Designing a minibinder for a cyanobacterial helix-turn-helix regulator

A phenylalanine on a loop marks this site on the target, a helix-turn-helix transcriptional regulator from Cyanobacteriota. Nearby lie leucines and several positively charged side chains. All structures and outcomes here come from computational prediction, not measurement, and real binding may differ.

Target sequence: MSSPYGLGRPKKFQPQETNSPLKKFRLAAKLTQEQLAQEIGVAVSTIRRWEKGQAEPTMTVAQMKSFCRAIKRDFEELPNSLLP

Starting binder, 93 residues: GNEELIKEIEYYLNLALKAKNSKELIDYLSEVLGYISEVNIDSYPEKTDDLFDDLNDELYIAAEDIQDKEEPFDIQMKKIKKAYKILEKILKQ

Here is the predicted structure of the unmutated complex.
Amino acid sequence: MSSPYGLGRPKKFQPQETNSPLKKFRLAAKLTQEQLAQEIGVAVSTIRRWEKGQAEPTMTVAQMKSFCRAIKRDFEELPNSLLP
Amino acid sequence: GNEELIKEIEYYLNLALKAKNSKELIDYLSEVLGYISEVNIDSYPEKTDDLFDDLNDELYIAAEDIQDKEEPFDIQMKKIKKAYKILEKILKQ
């Protein structure tokens, strides 16, 4: 659709594209950044920085277990890097 | 540019607030999410960028829930109203 007022074909609803594996996992679990931050026990600004690639995600073992539970994934399903 | 994209976001989110059923709602939300994805977030302060992330996430999750759950329409609309408050914060920036 090239018109701002929608006379062309509507855009299809698509899974959101992002370069952040962390954001992909989070949205697949239908979590906001605040909800994920609460589950892991970090500040929401930490989640934002991680998803933007401004810092490498670092978690204690306990935090990693909480993360995997929150996103409903086994640890082995994670890529080697959560950086974008 | 971003000014035009924000006008489109505002336009379609207002249509979503007036939607008569979940099918219309999904169609309008699809438009809003598409326009959000085109915004050049690097041109905004971190706080405004964060608000766009919040808006995107609220609408994306709401759209997924509309497709995946049998929620009453008034509950679906409540989620859209929550997202609209985020847009209002963006417009005040």
């Amino acid at each position: 659709m090239s018109s701002p007022y929608g006379l062309g074909r509507p855009k299809k609803f698509q899974p959101q594209e992002t370069n952040s594996p962390l954001k992909k996992f989070r949205l697949a679990a239908k979590l906001t950044q605040e909800q994920l931050a609460q589950e892991i026990g970090v500040a929401v600004s930490t989640i934002r920085r991680w998803e933007k690639g401004q810092a490498e995600p670092t978690m204690t073992v306990a935090q990693m277990k909480s993360f995997c539970r929150a996103i409903k994934r086994d640890f082995e399903e994670l890529p080697n890097s959560l950086l974008p | 540019g971003n000014e035009e994209l924000i006008k489109e976001i505002e336009y379609y989110l207002n249509l979503a607030l007036k939607a008569k059923n979940s099918k219309e709602l999904i169609d309008y939300l699809s438009e809003v999410l598409g326009y959000i994805s085109e915004v050049n977030i690097d041109s905004y302060p971190e706080k405004t960028d964060d608000l766009f992330d919040d808006l995107n996430d609220e609408l994306y999750i709401a759209a997924e829930d509309i497709q995946d759950k049998e929620e009453p329409f008034d509950i679906q609309m409540k989620k859209i109203k929550k997202a609209y408050k985020i847009l209002e914060k963006i417009l005040k920036q």

The phenylalanine, target F13, meets binder helices 2 and 3. Helix 3 also runs past target L27 and L31 and pairs its acidic residues with target R26, K30, R48 and K52. Each mutant is built on and compared with the current lead, initially the starting design.

The first swap is D57Q, in helix 3, where the aspartate forms a salt bridge with target R26 and rests against L27. The mutant is predicted to bind far worse. It has no reliable placement on the target, so we can only suspect the lost charge, the added length or both.

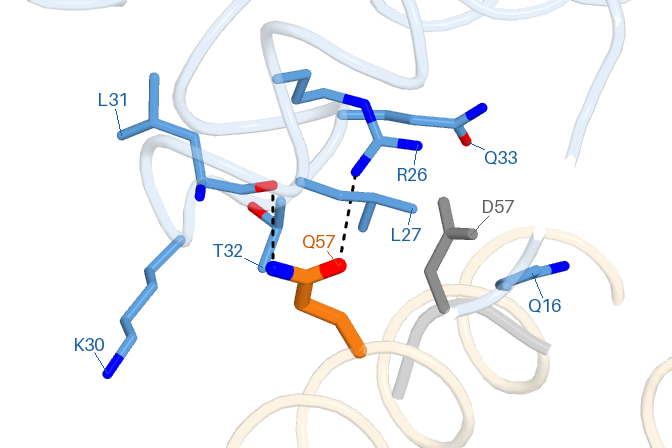
D57Q near target R26 and L27, with the old side chain gray, the new one orange and target residues blue. Each close-up shows one of several predicted models, with close polar atoms joined by dashes; the text counts only contacts that most of the models share.

D57E lengthens the same side chain but keeps the charge facing target R26. Predicted binding is again far worse, with no dependable bound arrangement. Charge alone seems insufficient: both replacements are one carbon longer than aspartate.

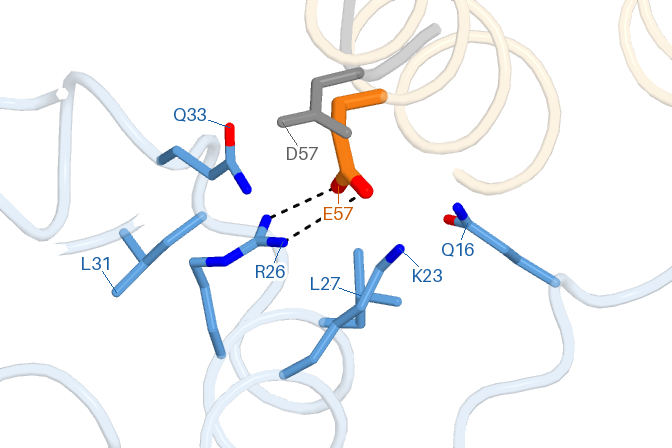
D57E beside target K23, R26 and L27.

Farther along helix 3, E64M replaces a glutamate lying against target F13. This mutant is predicted to bind better and becomes the current lead. The methionine contacts target A28 and K30, while binder Y60 gains a hydrogen bond to the backbone of target Q16. A flexible nonpolar chain probably suits alanine and the hydrocarbon stem of lysine.

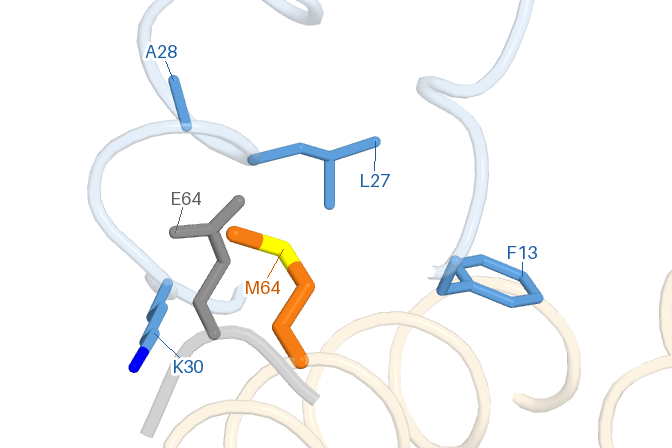
E64M among target F13, L27, A28 and K30.

M64I trades that methionine, with its contacts to target A28 and K30, for a branched hydrophobic residue. The prediction is for worse binding. Isoleucine touches target F13 and K30, and the binder shifts position, suggesting that shape matters as well as hydrophobicity.

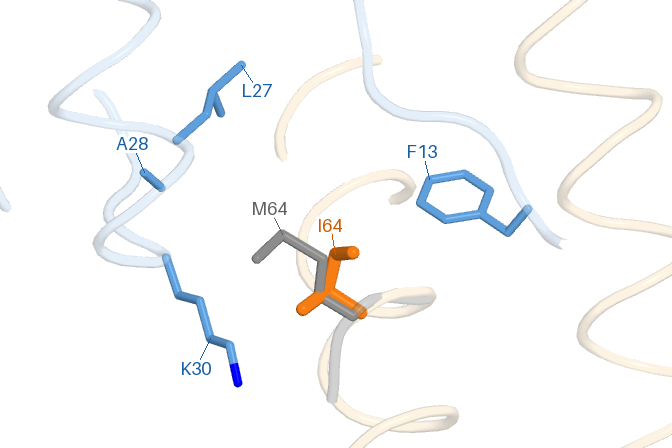
M64I with target F13, A28 and K30.

D50Q neutralizes a helix 3 aspartate that leans on target R48 and forms a salt bridge with K52. The mutant is expected to bind worse. Glutamine stays against R48 and hydrogen bonds to target Q33, and new salt bridges appear elsewhere, but these apparently cannot offset losing an acid beside two basic residues.

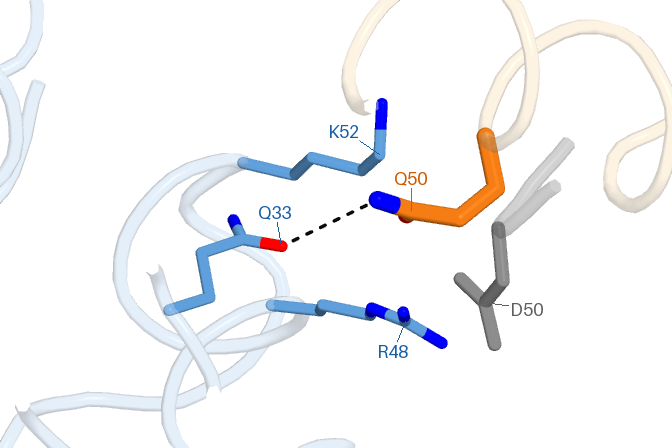
D50Q near target Q33, R48 and K52.

Binder I61, on helix 3, nestles among target L27, K30, L31 and T32. With I61D, the design is predicted to bind far worse. No trustworthy complex emerges, plausibly because a carboxylate is costly to strip of water on this largely nonpolar patch.

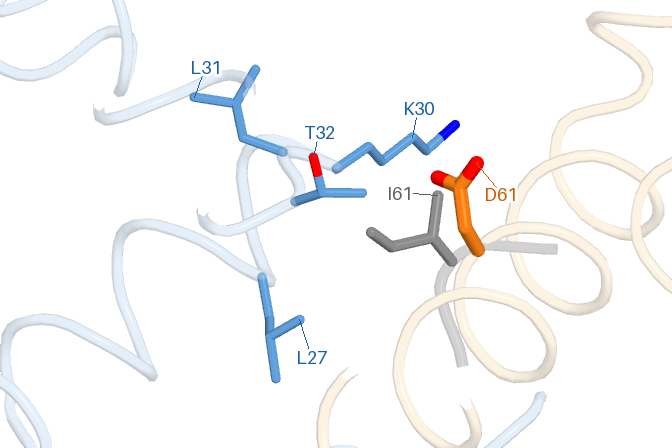
I61D laid onto the earlier design's pose, beside target L27, K30, L31 and T32.

One turn along, D65M replaces an aspartate that forms a salt bridge with target K30. Predicted to bind far better, this mutant takes over as the current lead, with E64M retained. The new methionine lies against K30, and binder D68 and E70 also settle against that lysine. Covering its long stem may be worth more than one exposed ion pair.

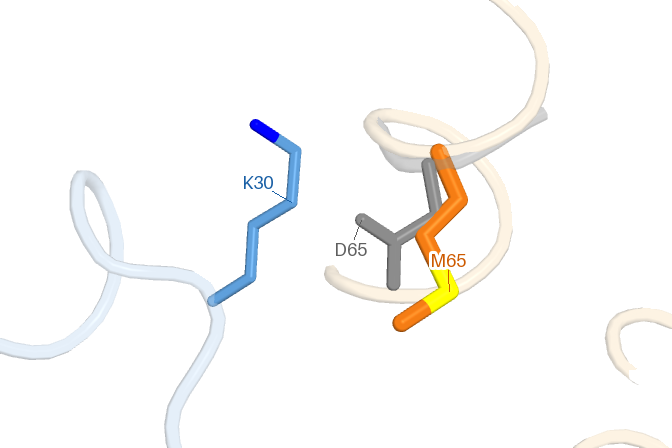
D65M at target K30, with the old binder laid onto the new pose.

D50E extends the aspartate that now pairs with both target R48 and K52. Predicted binding is about the same, and the lead keeps D50. Glutamate still touches R48 but makes neither salt bridge. Taken with D50Q, this suggests that negative charge here matters more than exact pairing.

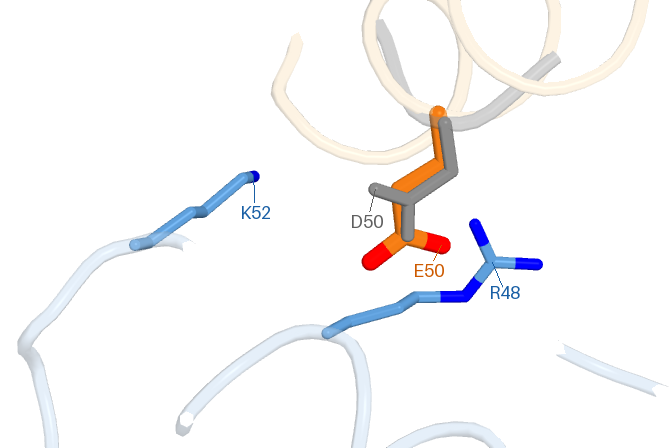
D50E beside target R48 and K52.

M64G removes the side chain that, in the current lead, contacts target L27 and K30. The mutant is predicted to bind far worse and cannot be placed with confidence. Glycine offers no side chain to cover the patch and may also loosen the helix.

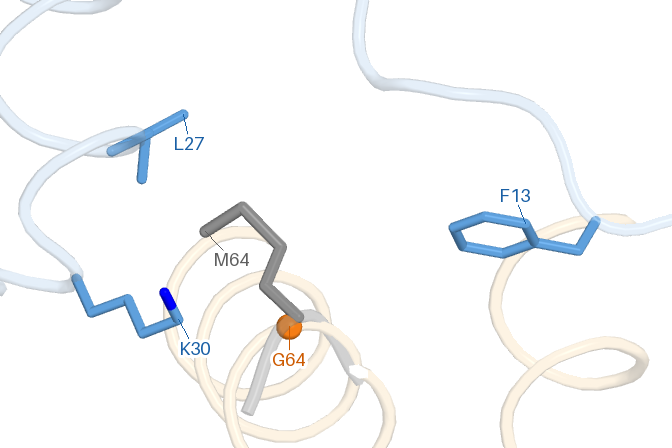
M64G near target F13, L27 and K30.

K69I alters a lysine in the loop after helix 3 that has no lasting contact with the target. Binding is predicted to be worse. Isoleucine makes no lasting contact either, yet binder D50 loses its bridge to target R48, and binder D68 its packing against target K30. The contacts do not explain this indirect effect.

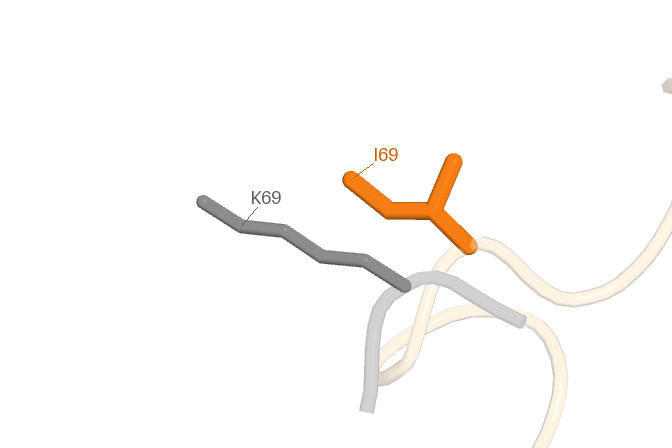
K69I, with no target residue close enough to draw.

I61T puts a smaller, more polar residue where isoleucine meets target L27, K30, L31 and T32. The result is worse predicted binding. Threonine reaches only K30 and L31, and binder M65 comes away from target K30. Being branched and uncharged, threonine probably imitates isoleucine in part, which would explain a milder loss than with aspartate.

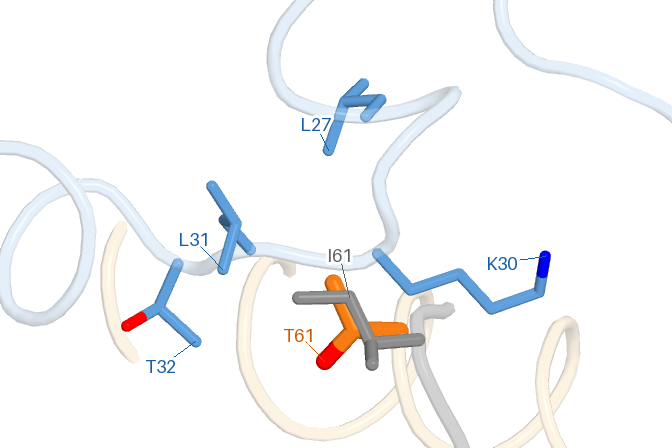
I61T among target L27, K30, L31 and T32.

D57E returns, now on the lead with both methionines, where the aspartate still engages target R26 and L27. Here too the mutant is predicted to bind far worse. Glutamate keeps the R26 bridge and hydrogen bonds to the backbone of target Q33, but leaves L27, while binder M65 loses target K30. The extra length likely disturbs how the helix sits.

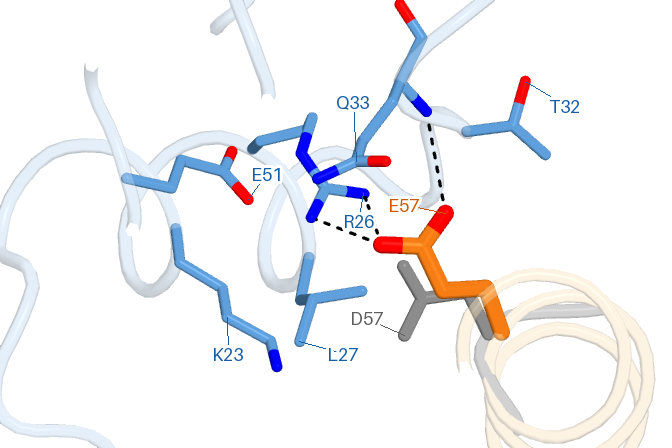
D57E with target R26, L27 and Q33.

Y60S shrinks a helix 3 tyrosine that spans target F13, P15, Q16 and L27 and hydrogen bonds to the Q16 backbone. This design is expected to bind worse. Serine retains only F13, and binder S30 loses its hydrogen bond to that residue's backbone. The broad ring presumably links the target's loop and helix as serine cannot.

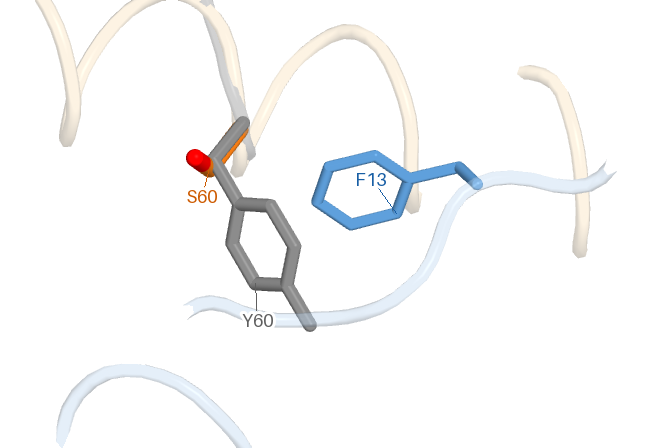
Y60S near target F13, with the old binder laid onto the new pose.

On helix 2, I26F enlarges an isoleucine that has no consistent target contact. The mutant is predicted to bind better, and the swap joins the current lead. The new ring reaches target F13. Binder E31 gives up a salt bridge to target R9 but hydrogen bonds to the backbone of target K11, a residue that binder Y35 now touches too. Contact between the aromatic rings may help seat the target's loop along helix 2.

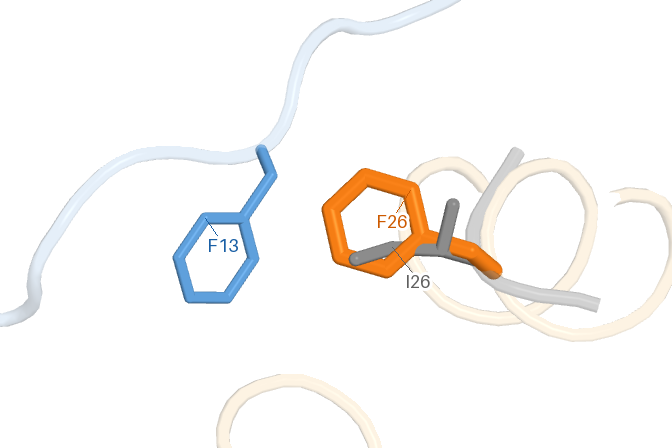
I26F beside target F13.

I61E offers a longer acid than aspartate in place of the isoleucine touching target L27, K30, L31 and T32. Far worse binding is predicted. Glutamate only grazes target K30, T32 and Q35 and misses both leucines, again suggesting that this patch tolerates a carboxylate poorly.

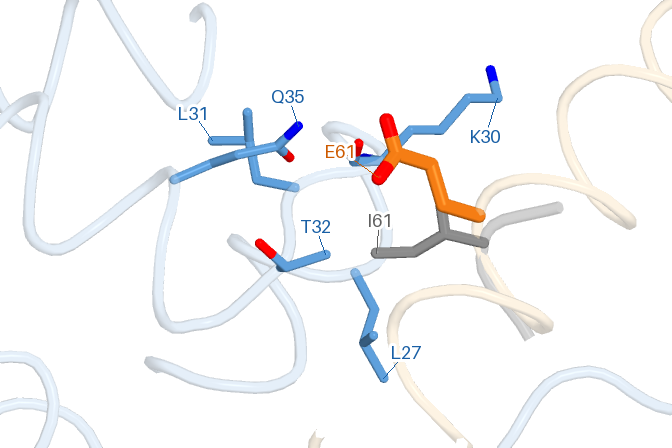
I61E near target L27, K30, L31, T32 and Q35.

At the end of helix 3, D68Y replaces an aspartate that both lies against target K30 and pairs with its charge. The mutant is predicted to bind far worse. Tyrosine hardly reaches the lysine, and binder M65 loses contact with it too. An acid here may hold K30 where the methionine can cover it.

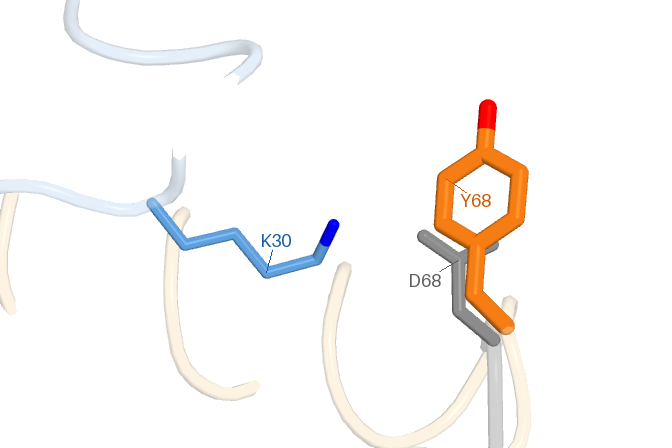
D68Y at target K30.

I61Y brings a large aromatic residue to the isoleucine's place among target L27, K30, L31 and T32. Its predicted binding is far worse. Tyrosine keeps K30 and T32 and hydrogen bonds to target Q35, but loses both leucines, while binder E46 and D50 lose their bridges to target K52. The ring is probably too bulky for this spot.

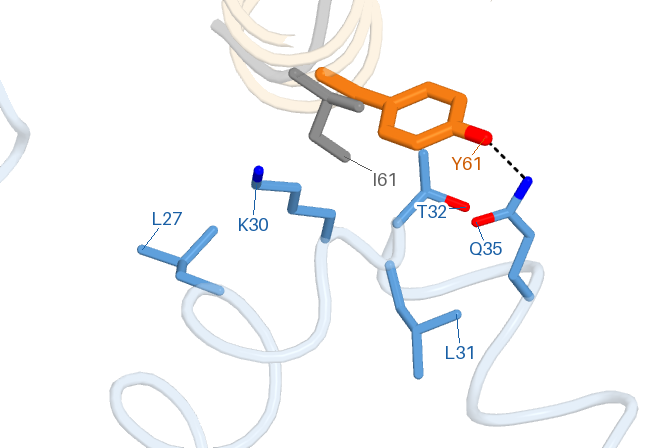
I61Y among target L27, K30, L31, T32 and Q35.

The best design overall carries E64M, D65M and I26F. It is predicted to bind far better than the start, with a confidently modelled interface.

Final sequence: GNEELIKEIEYYLNLALKAKNSKELFDYLSEVLGYISEVNIDSYPEKTDDLFDDLNDELYIAAMMIQDKEEPFDIQMKKIKKAYKILEKILKQ

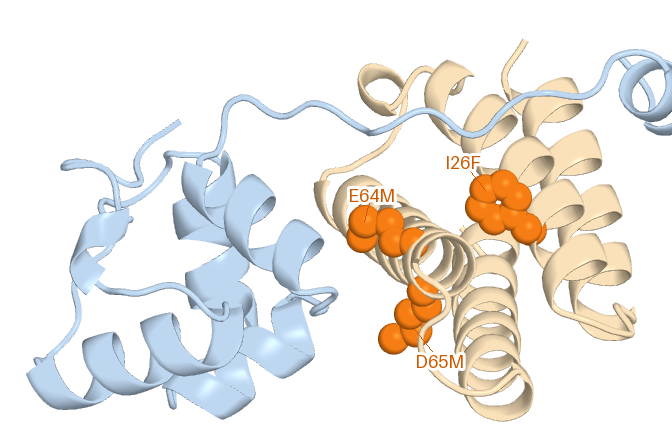
The final complex, with the target pale blue, the binder pale orange and side chains changed from the start as orange spheres.

Against this target, the predictions favor a closely fitted nonpolar center on binder helix 3. They prefer isoleucine at 61 against target L27 and L31, and methionines at 64 and 65 around target K30. Aromatic residues at binder positions 26 and 60 suit the loop bearing target F13.

Around that center they favor acids: a short aspartate at 57 for target R26, an aspartate at 68 for target K30, and either acid at 50 near target R48 and K52. They argue against lengthening 57, neutralizing 50, shrinking 60 or 64, placing tyrosine at 68, or putting an acidic, small polar or bulky residue at 61. Isoleucine is also disfavored at 64 and, for unclear reasons, at loop position 69.